# Designing a minibinder for a DUF7344 protein

The target is a DUF7344 domain-containing protein from Natrialbaceae.

Target sequence: MSNELDDLLEVLKSERRRIVLNVLSEVQREESNDEVTVHARDLARQVAAIEAGVESTAVGQTTRRKAAIGLYHTHLPVLAEHGIVDYDQQSKTVSTTDRTPVVAQVMQSIEETIETANSDMSGPPDMVR

Starting binder sequence: SPPLSEEERAEIRREAEEAWERFKEMVREARAAGEALANDPEFMREIRRTKRYLARLLLELMQ

Structure prediction before any mutation:
């Protein structure tokens, strides 16, 4: 059995880890850079904002703190254990690895597949556009 | 939908493993070749097909 497939499934089952991968992938694209390093606090703020459906300036301090604790103690260590990011707990920095974009592309394809399935369950046709 | 049998799950897992290895190989080739493969529409179509196939298999395993 391949441990890599098990690692991929473990990483991708968490919605929060999928959001982290999306954020990192977006930064890589915006900077046009294969190597990206961000501070985990900034990452946590963006994750909390996405989960709440608000802009990052509108995220309350308690919500932000809860997201940061989960990232620091659970999600970033899991991603680092599987080589998908480098997480330096001392400096609280998260760096992408060669695996980051590969795993993010698979994750994005999964999300597209889910969105397509949901669209197929729409109600009667509505011609309003 | 009904849960997968052990036999069905093992088969999907094997195919997912093969698709994952093929996807990683194609990504490595694209990085090594640069624009030559990125501008090859047949290669890009195949990488997209492999990625979509892998995604469907992973969704089956995640449920």
């Amino acid at each position: 059995m391949s441990n890599e497939l098990d690692d991929l499934l473990e990483v991708l089952k968490s919605e929060r880890r999928r959001i982290v991968l999306n954020v990192l992938s977006e930064v890589q694209r915006e900077e046009s850079n294969d190597e990206v390093t961000v501070h985990a606090r900034d990452l946590a703020r963006q994750v909390a904002a996405i989960e709440a459906g608000v802009e990052s300036t509108a995220v309350g301090q308690t919500t932000r703190r809860k997201a940061a604790i989960g990232l620091y103690h659970t999600h970033l260590p899991v991603l680092a254990e599987h080589g998908i990011v480098d997480y330096d707990q001392q400096s609280k920095t998260v760096s992408t690895t060669d695996r980051t974009p590969v795993v993010a592309q698979v994750m994005q394809s999964i999300e597209e597949t889910i969105e397509t399935a949901n669209s197929d369950m729409s109600g009667p046709p509505d011609m309003v556009r | 939908s009904p849960p997968l049998s052990e036999e069905e799950r093992a088969e999907i897992r094997r195919e997912a493993e093969e698709a994952w290895e093929r996807f990683k190989e194609m990504v490595r080739e694209a990085r090594a070749a640069g624009e030559a493969l990125a501008n090859d529409p047949e290669f890009m179509r195949e990488i997209r097909r492999t990625k979509r196939y892998l995604a469907r298999l992973l969704l089956e395993l995640m449920q």

All structures and effects on binding here are computed, not measured, and reflect how a structure prediction model judges the interface.

1. The first mutant is L58D. In the starting binder, L58 sits in helix 3 and rests against the target's L8, L9 and I110. The change is predicted to be severely damaging, so the starting design remains the parent, the best design so far and the base for the next mutant. The model cannot place the mutant reliably, probably because burying a charged aspartate among oily side chains is costly.

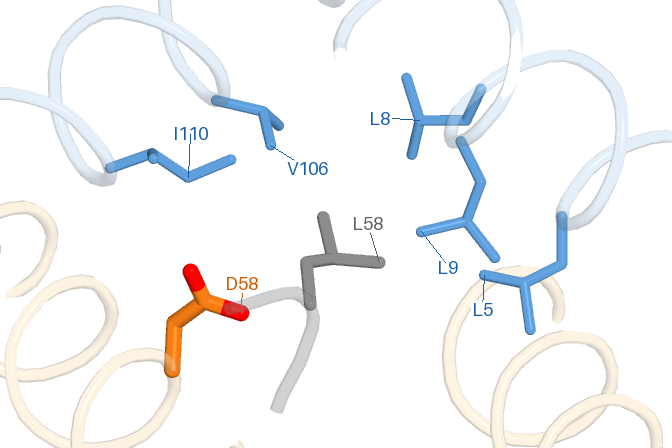
L58D overlaid on the parent's pose near target L5, L8, L9, V106 and I110, with the old side chain in gray, the new one in orange and target residues in blue. These views use one predicted model apiece and draw its polar contacts as dashes; only those that persist from model to model count as bonds in the text.

2. Next comes A16L/R52V/A55S/L58Y. A16, in helix 1, touches target L5. In helix 3, R52 grazes target S109, A55 meets S109 and I110, and L58 meets L8, L9 and I110. This mutant scores far below the parent and is dropped. No dependable bound structure emerges. The larger side chains may crowd the interface, but no single change can be blamed.

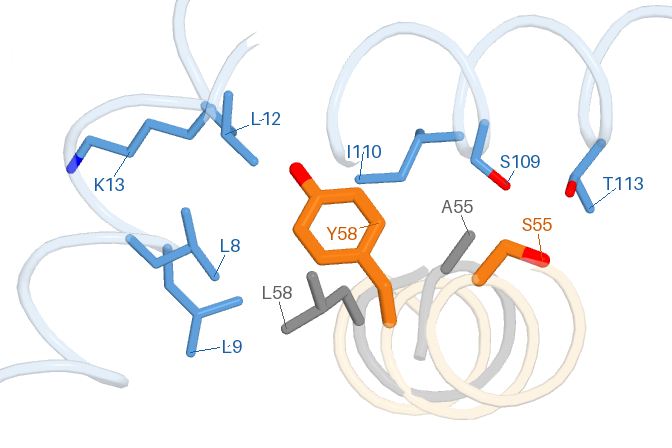
L58Y and A55S overlaid on the parent's pose, with target L8, L9, L12, K13, S109, I110 and T113.

3. A55M lengthens the small helix 3 residue that lies against target S109 and I110. By the model, the mutant is much less likely to bind, and the parent stays. Its position on the target is uncertain. Alanine probably lets the two helices approach closely, leaving too little room for methionine.

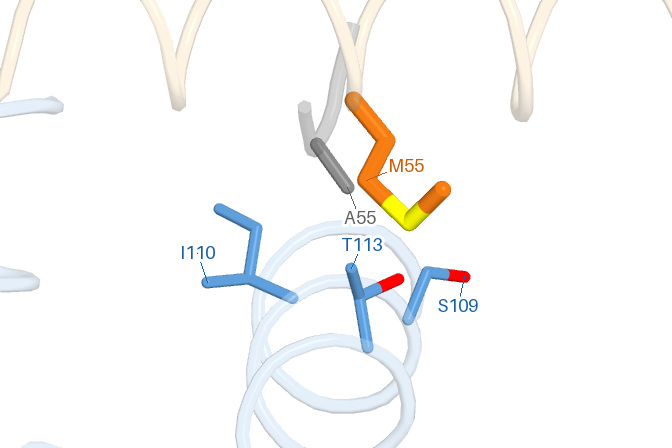
A55M beside target S109, I110 and T113.

4. A33G removes a methyl group from a helix 1 position that has no lasting contact with the target. Computed binding goes up, and this mutant becomes the parent. The glycine makes no lasting contact either, so the contacts do not explain the gain.

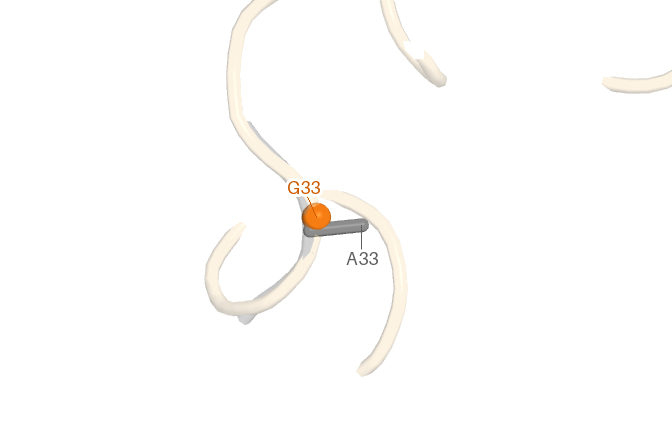
A33G, with no target residue near enough to be drawn.

5. K51E reverses the charge of a helix 3 residue that leans on target Q105 and S109. The modelled interaction gets weaker, so lysine stays. The glutamate keeps S109 but loses Q105, and the binder's R31 loses its hydrogen bond to the backbone of target D98. The shorter side chain may cover this patch less well.

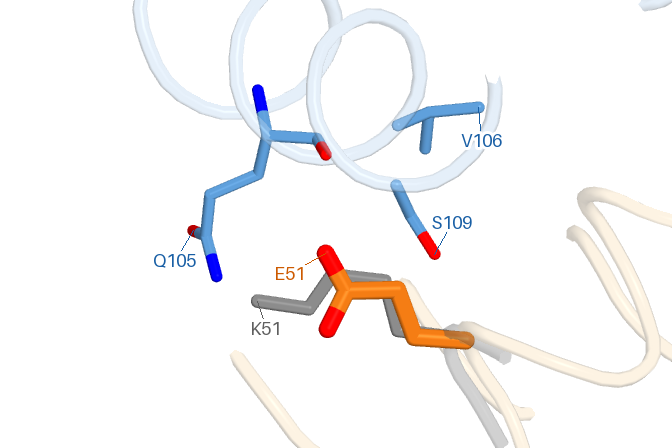
K51E with target Q105, V106 and S109.

6. K51A trims the same lysine, which reaches target Q105 and S109, to a methyl group. Computed binding falls sharply, and the change is discarded. The model finds no convincing arrangement for the pair. Since alanine fares worse than glutamate, the length of this side chain may matter more than its charge.

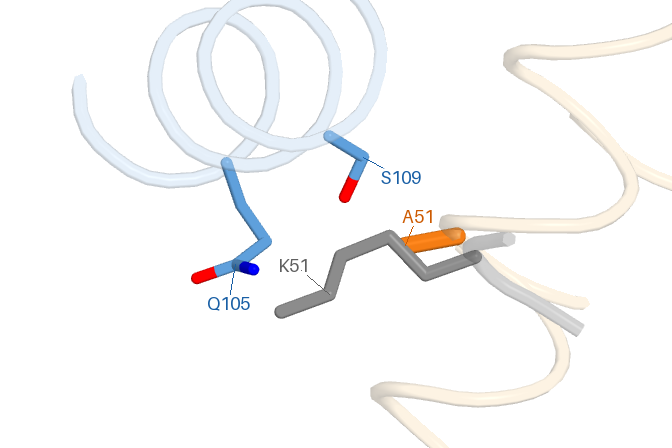
K51A with target Q105 and S109.

7. W20N replaces the helix 1 tryptophan that spans target L8, V102 and V106. The mutant scores far below the parent, which is retained. It has no reliable placement on the target. The broad ring links two helical stretches of the target, a job that a small, polar asparagine probably cannot do.

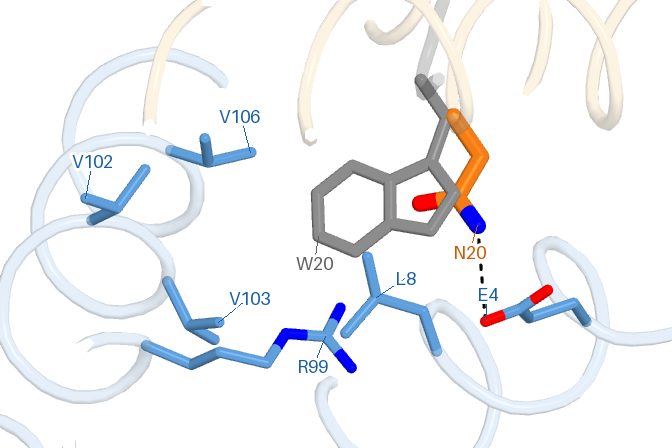
W20N among target E4, L8, R99, V102, V103 and V106.

8. L54W enlarges a helix 3 leucine that touches target V106. This is predicted to be highly damaging, and leucine stays. The model no longer settles on a trustworthy complex. Both residues are hydrophobic, so the likely problem is fitting a rigid double ring into a space suited to leucine.

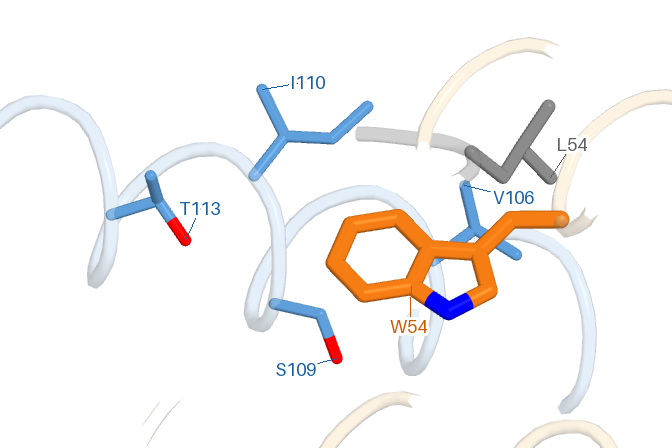
L54W with target V106, S109, I110 and T113.

9. F23Y/V27S/K51E/M62L alters both contact helices. In helix 1, F23 lies on target V102, Q105 and V106, and V27 brushes V102. In helix 3, K51 meets target Q105 and S109, and M62 meets L9. The modelled interaction gets stronger, and all four changes pass into the new parent. Y23 keeps target V102 and V106, S27 still brushes V102, E51 keeps both partners and hydrogen bonds to Q105, and L62 reaches K13 as well as L9. Meanwhile, binder W20 loses target V106, and binder L58 loses a contact it had in the parent with target L5. The credit cannot be assigned to one change, but K51E was unfavorable alone, so its effect may depend on its neighbors or be outweighed by them.

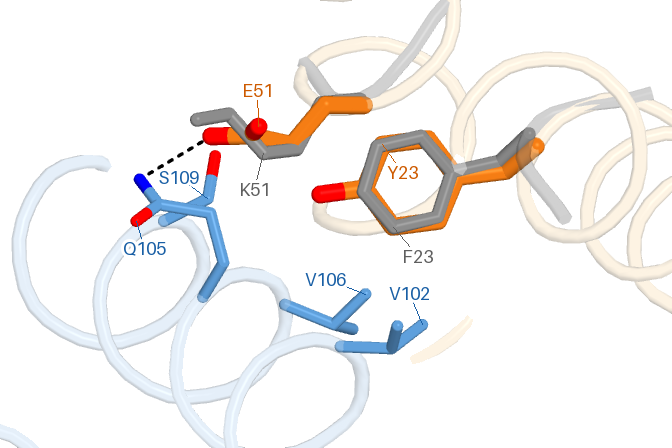
F23Y and K51E with target V102, Q105, V106 and S109.

10. E17K flips the charge of a helix 1 residue that only skims target S2 and L5. The change is predicted to be tolerated, with no clear gain, so the parent stays. The lysine skims L5, and binder L59 loses touch with target T113. Charge probably counts for little at so light a contact.

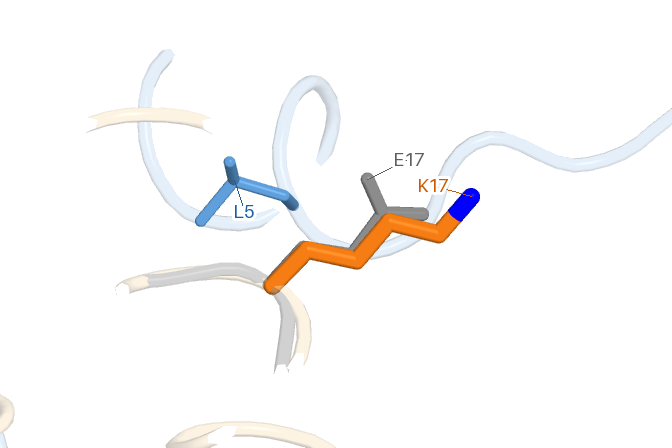
E17K near target L5, with the old binder overlaid on the new pose.

11. L59I swaps a helix 3 leucine, which in this parent touches target T113 and I114, for its isomer. The mutant is more likely to bind, by the model, and takes over as parent. Isoleucine keeps both contacts and adds target I110. Branching closer to the backbone may fit this surface better, though leucine also reached I110 in the starting design, so that contact is not the whole explanation.

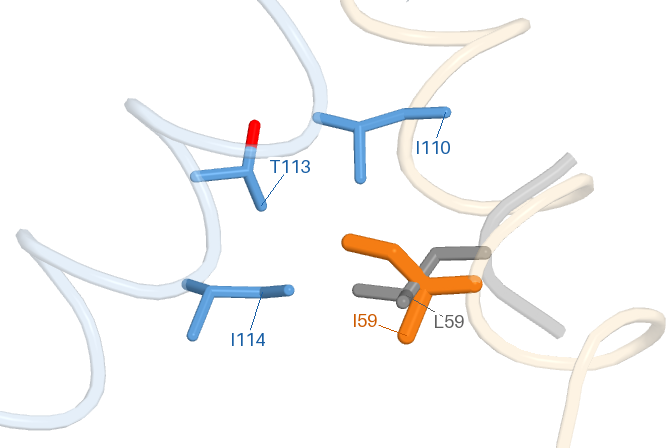
L59I against target I110, T113 and I114.

12. P2A changes a loop residue near the binder's N-terminus that has no regular contact with the target. Computed binding is essentially unchanged, and proline is kept. Alanine also stays out of the interface, which is probably why the swap matters so little.

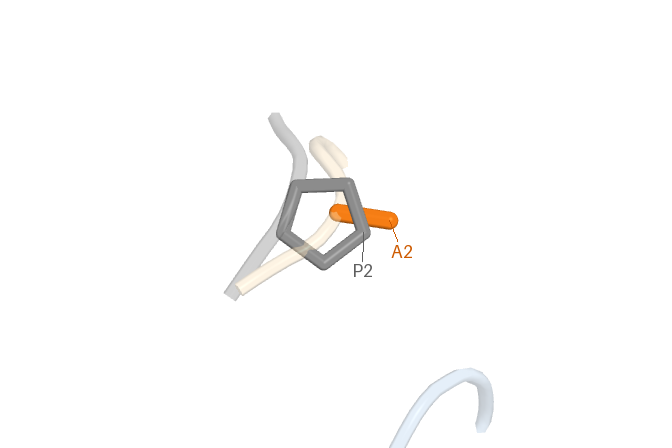
P2A, with no target residue close enough to show.

13. I47K puts a charge in place of a helix 3 isoleucine that has no consistent partner on the target. The mutant scores above the parent and replaces it. The lysine finds no consistent partner either, although binder R31 now rests against target D98. The benefit may be indirect, and the contacts leave its cause unclear.

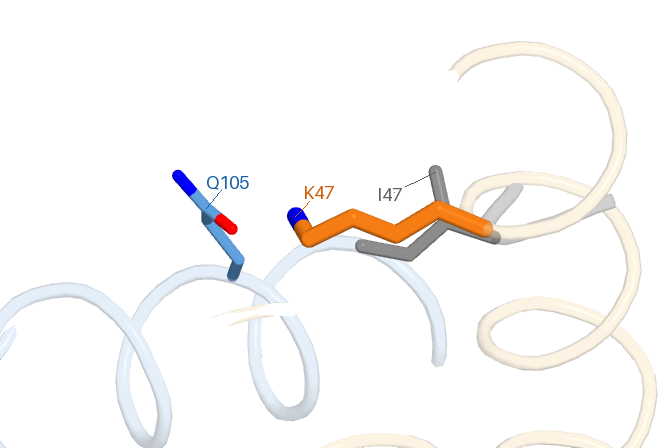
I47K with target Q105.

14. E17K returns on the current parent, where E17 lies against target L5. The modelled interaction is about as strong as before, and the change is not kept. Lysine holds the L5 contact, and binder L62 picks up target L12. Either residue can probably offer its carbon stem to L5, whatever the charge at its tip.

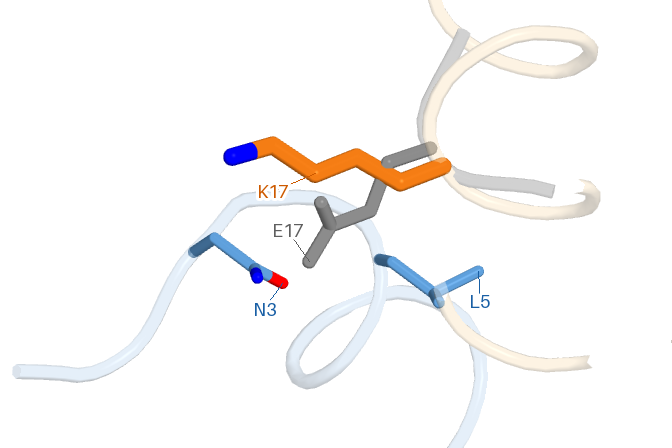
E17K with target N3 and L5.

15. Y23R replaces the helix 1 ring that covers target V102 and V106. By the model, binding becomes far less likely, so tyrosine stays. The mutant cannot be positioned with any certainty. The two valines probably suit an aromatic face much better than a flexible, charged arginine.

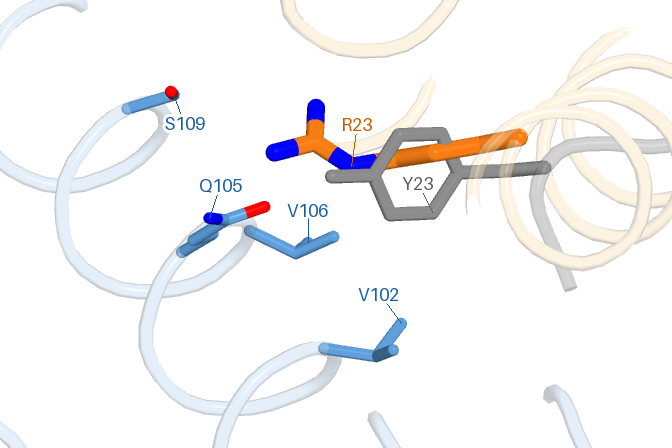
Y23R with target V102, Q105, V106 and S109.

16. Y23N/K24Y/R31Y/I59L makes three changes in helix 1 and one in helix 3. Y23 covers target V102 and V106, K24 forms a salt bridge with target E4 while sitting near the like-charged R99, R31 touches target D98, and I59 meets target I110, T113 and I114. Computed binding drops steeply, and the parent stands. N23 only grazes the valines, Y24 trades the salt bridge for contact with target R99 and V102, Y31 has no stable contact, and L59 keeps all three partners. Binder E51 also loses target S109, while binder E21 is no longer near the like-charged target E4. Losing the ring at 23 and the salt bridge plausibly hurts, but the effects cannot be separated.

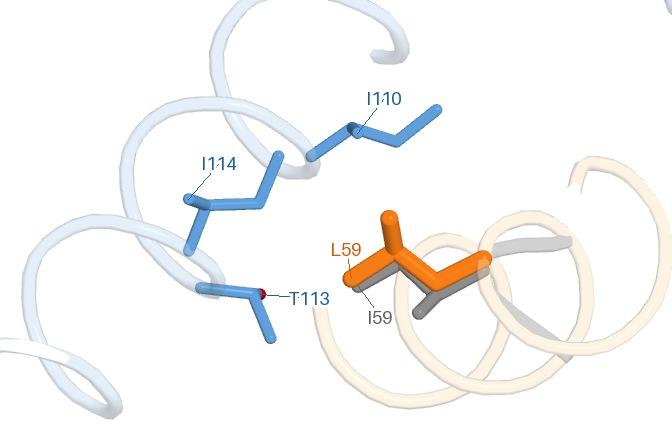
I59L with target I110, T113 and I114.

17. L58F puts a ring where leucine nestles against target L8, L9 and I110. It is predicted to be damaging and is not carried forward. Phenylalanine keeps those partners and adds target L5, L12 and V106, and binder W20 gains a hydrogen bond to target E4. However, binder S27 and R31 lose their contacts with target V102 and D98. The bulkier residue may shift how the binder sits, so touching more of the target need not mean fitting it better.

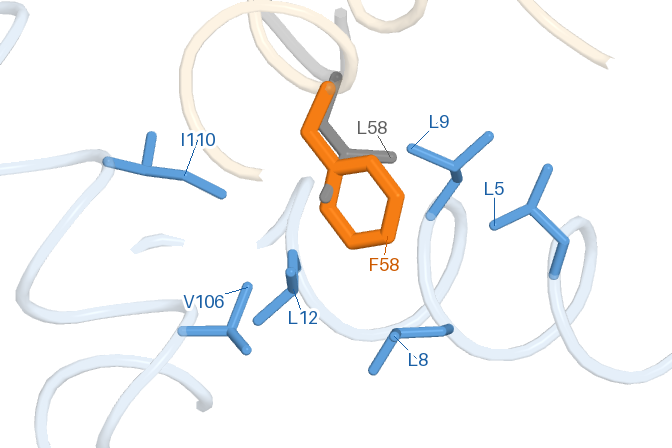
L58F among target L5, L8, L9, L12, V106 and I110.

18. R13A/Y23K/E51L/I59T changes four contact residues. In helix 1, R13 forms a salt bridge with target D6, and Y23 covers V102 and V106. In helix 3, E51 lies along target Q105 and S109, and I59 along I110, T113 and I114. The modelled interaction gets much weaker, and the mutant is set aside. No credible complex is predicted. Removing a salt bridge and making two hydrophobic contacts more polar could all contribute, and Y23K resembles Y23R, but no change is isolated here.

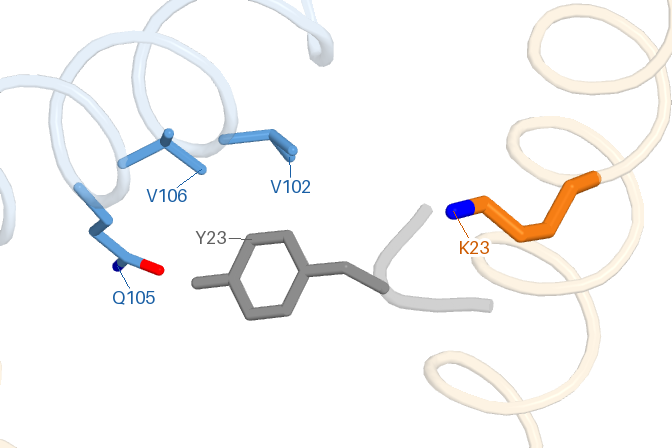
Y23K overlaid on the parent's pose, with target V102, Q105 and V106.

19. R31K exchanges one positive residue for another where helix 1 touches D98, in a target loop. The mutant scores about level with the parent, so arginine stays. Lysine keeps the contact and forms a salt bridge with D98. A charge pair at the edge of an interface competes with water, which may be why it adds no clear benefit.

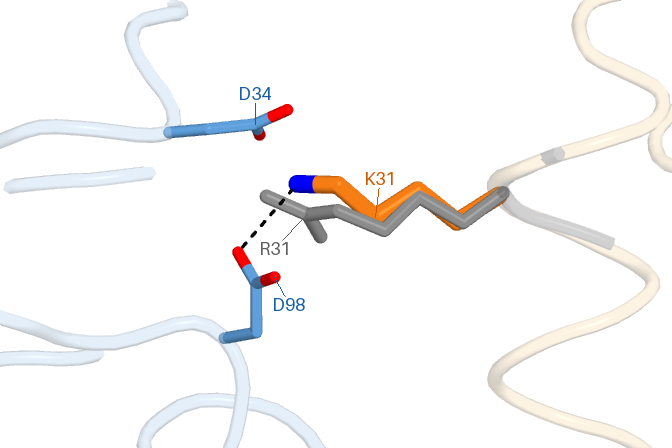
R31K with target D34 and D98.

The best design overall is mutant 13, which carries F23Y/V27S/A33G/I47K/K51E/L59I/M62L relative to the start. By the model, it is far more likely to bind than the starting design, and its interface is predicted with confidence.

Final binder sequence: SPPLSEEERAEIRREAEEAWERYKEMSREARAGGEALANDPEFMREKRRTERYLARLLIELLQ

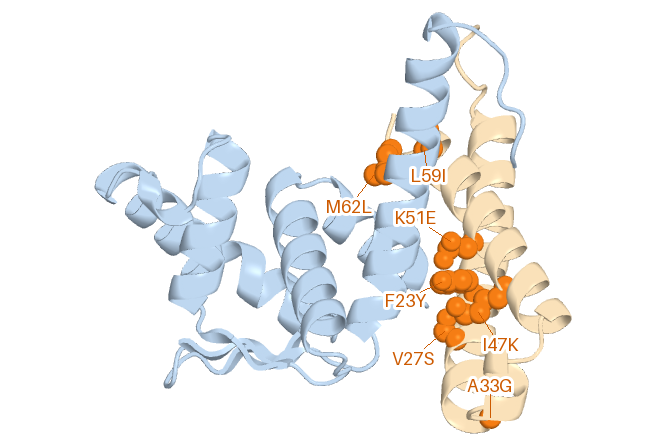
The whole final complex, with the target in pale blue, the binder in pale orange and the side chains that differ from the start as orange spheres.

The predictions favor a binder that lays two helices closely over the target's hydrophobic patch of L5, L8, L9, V102, V106, I110 and I114. On binder helix 1, that means aromatic rings, with tryptophan at 20 and tyrosine or phenylalanine at 23. On helix 3, it means leucine at 54 and 58, a small alanine at 55 and isoleucine at 59, with leucines at 61 and 62 covering target L9.

Around this core, the favored design keeps a long polar side chain at 51 against target Q105 and S109, and positive residues at 13, 24 and 31 facing target D6, E4 and D98. Binder G33 and K47 are also favored, for reasons the contacts do not reveal, while positions 2 and 17 tolerate the swaps tried. The changes to avoid, by the model, are charge at 23 or 58, a small residue at 20 or 51, and extra bulk at 54, 55 or 58.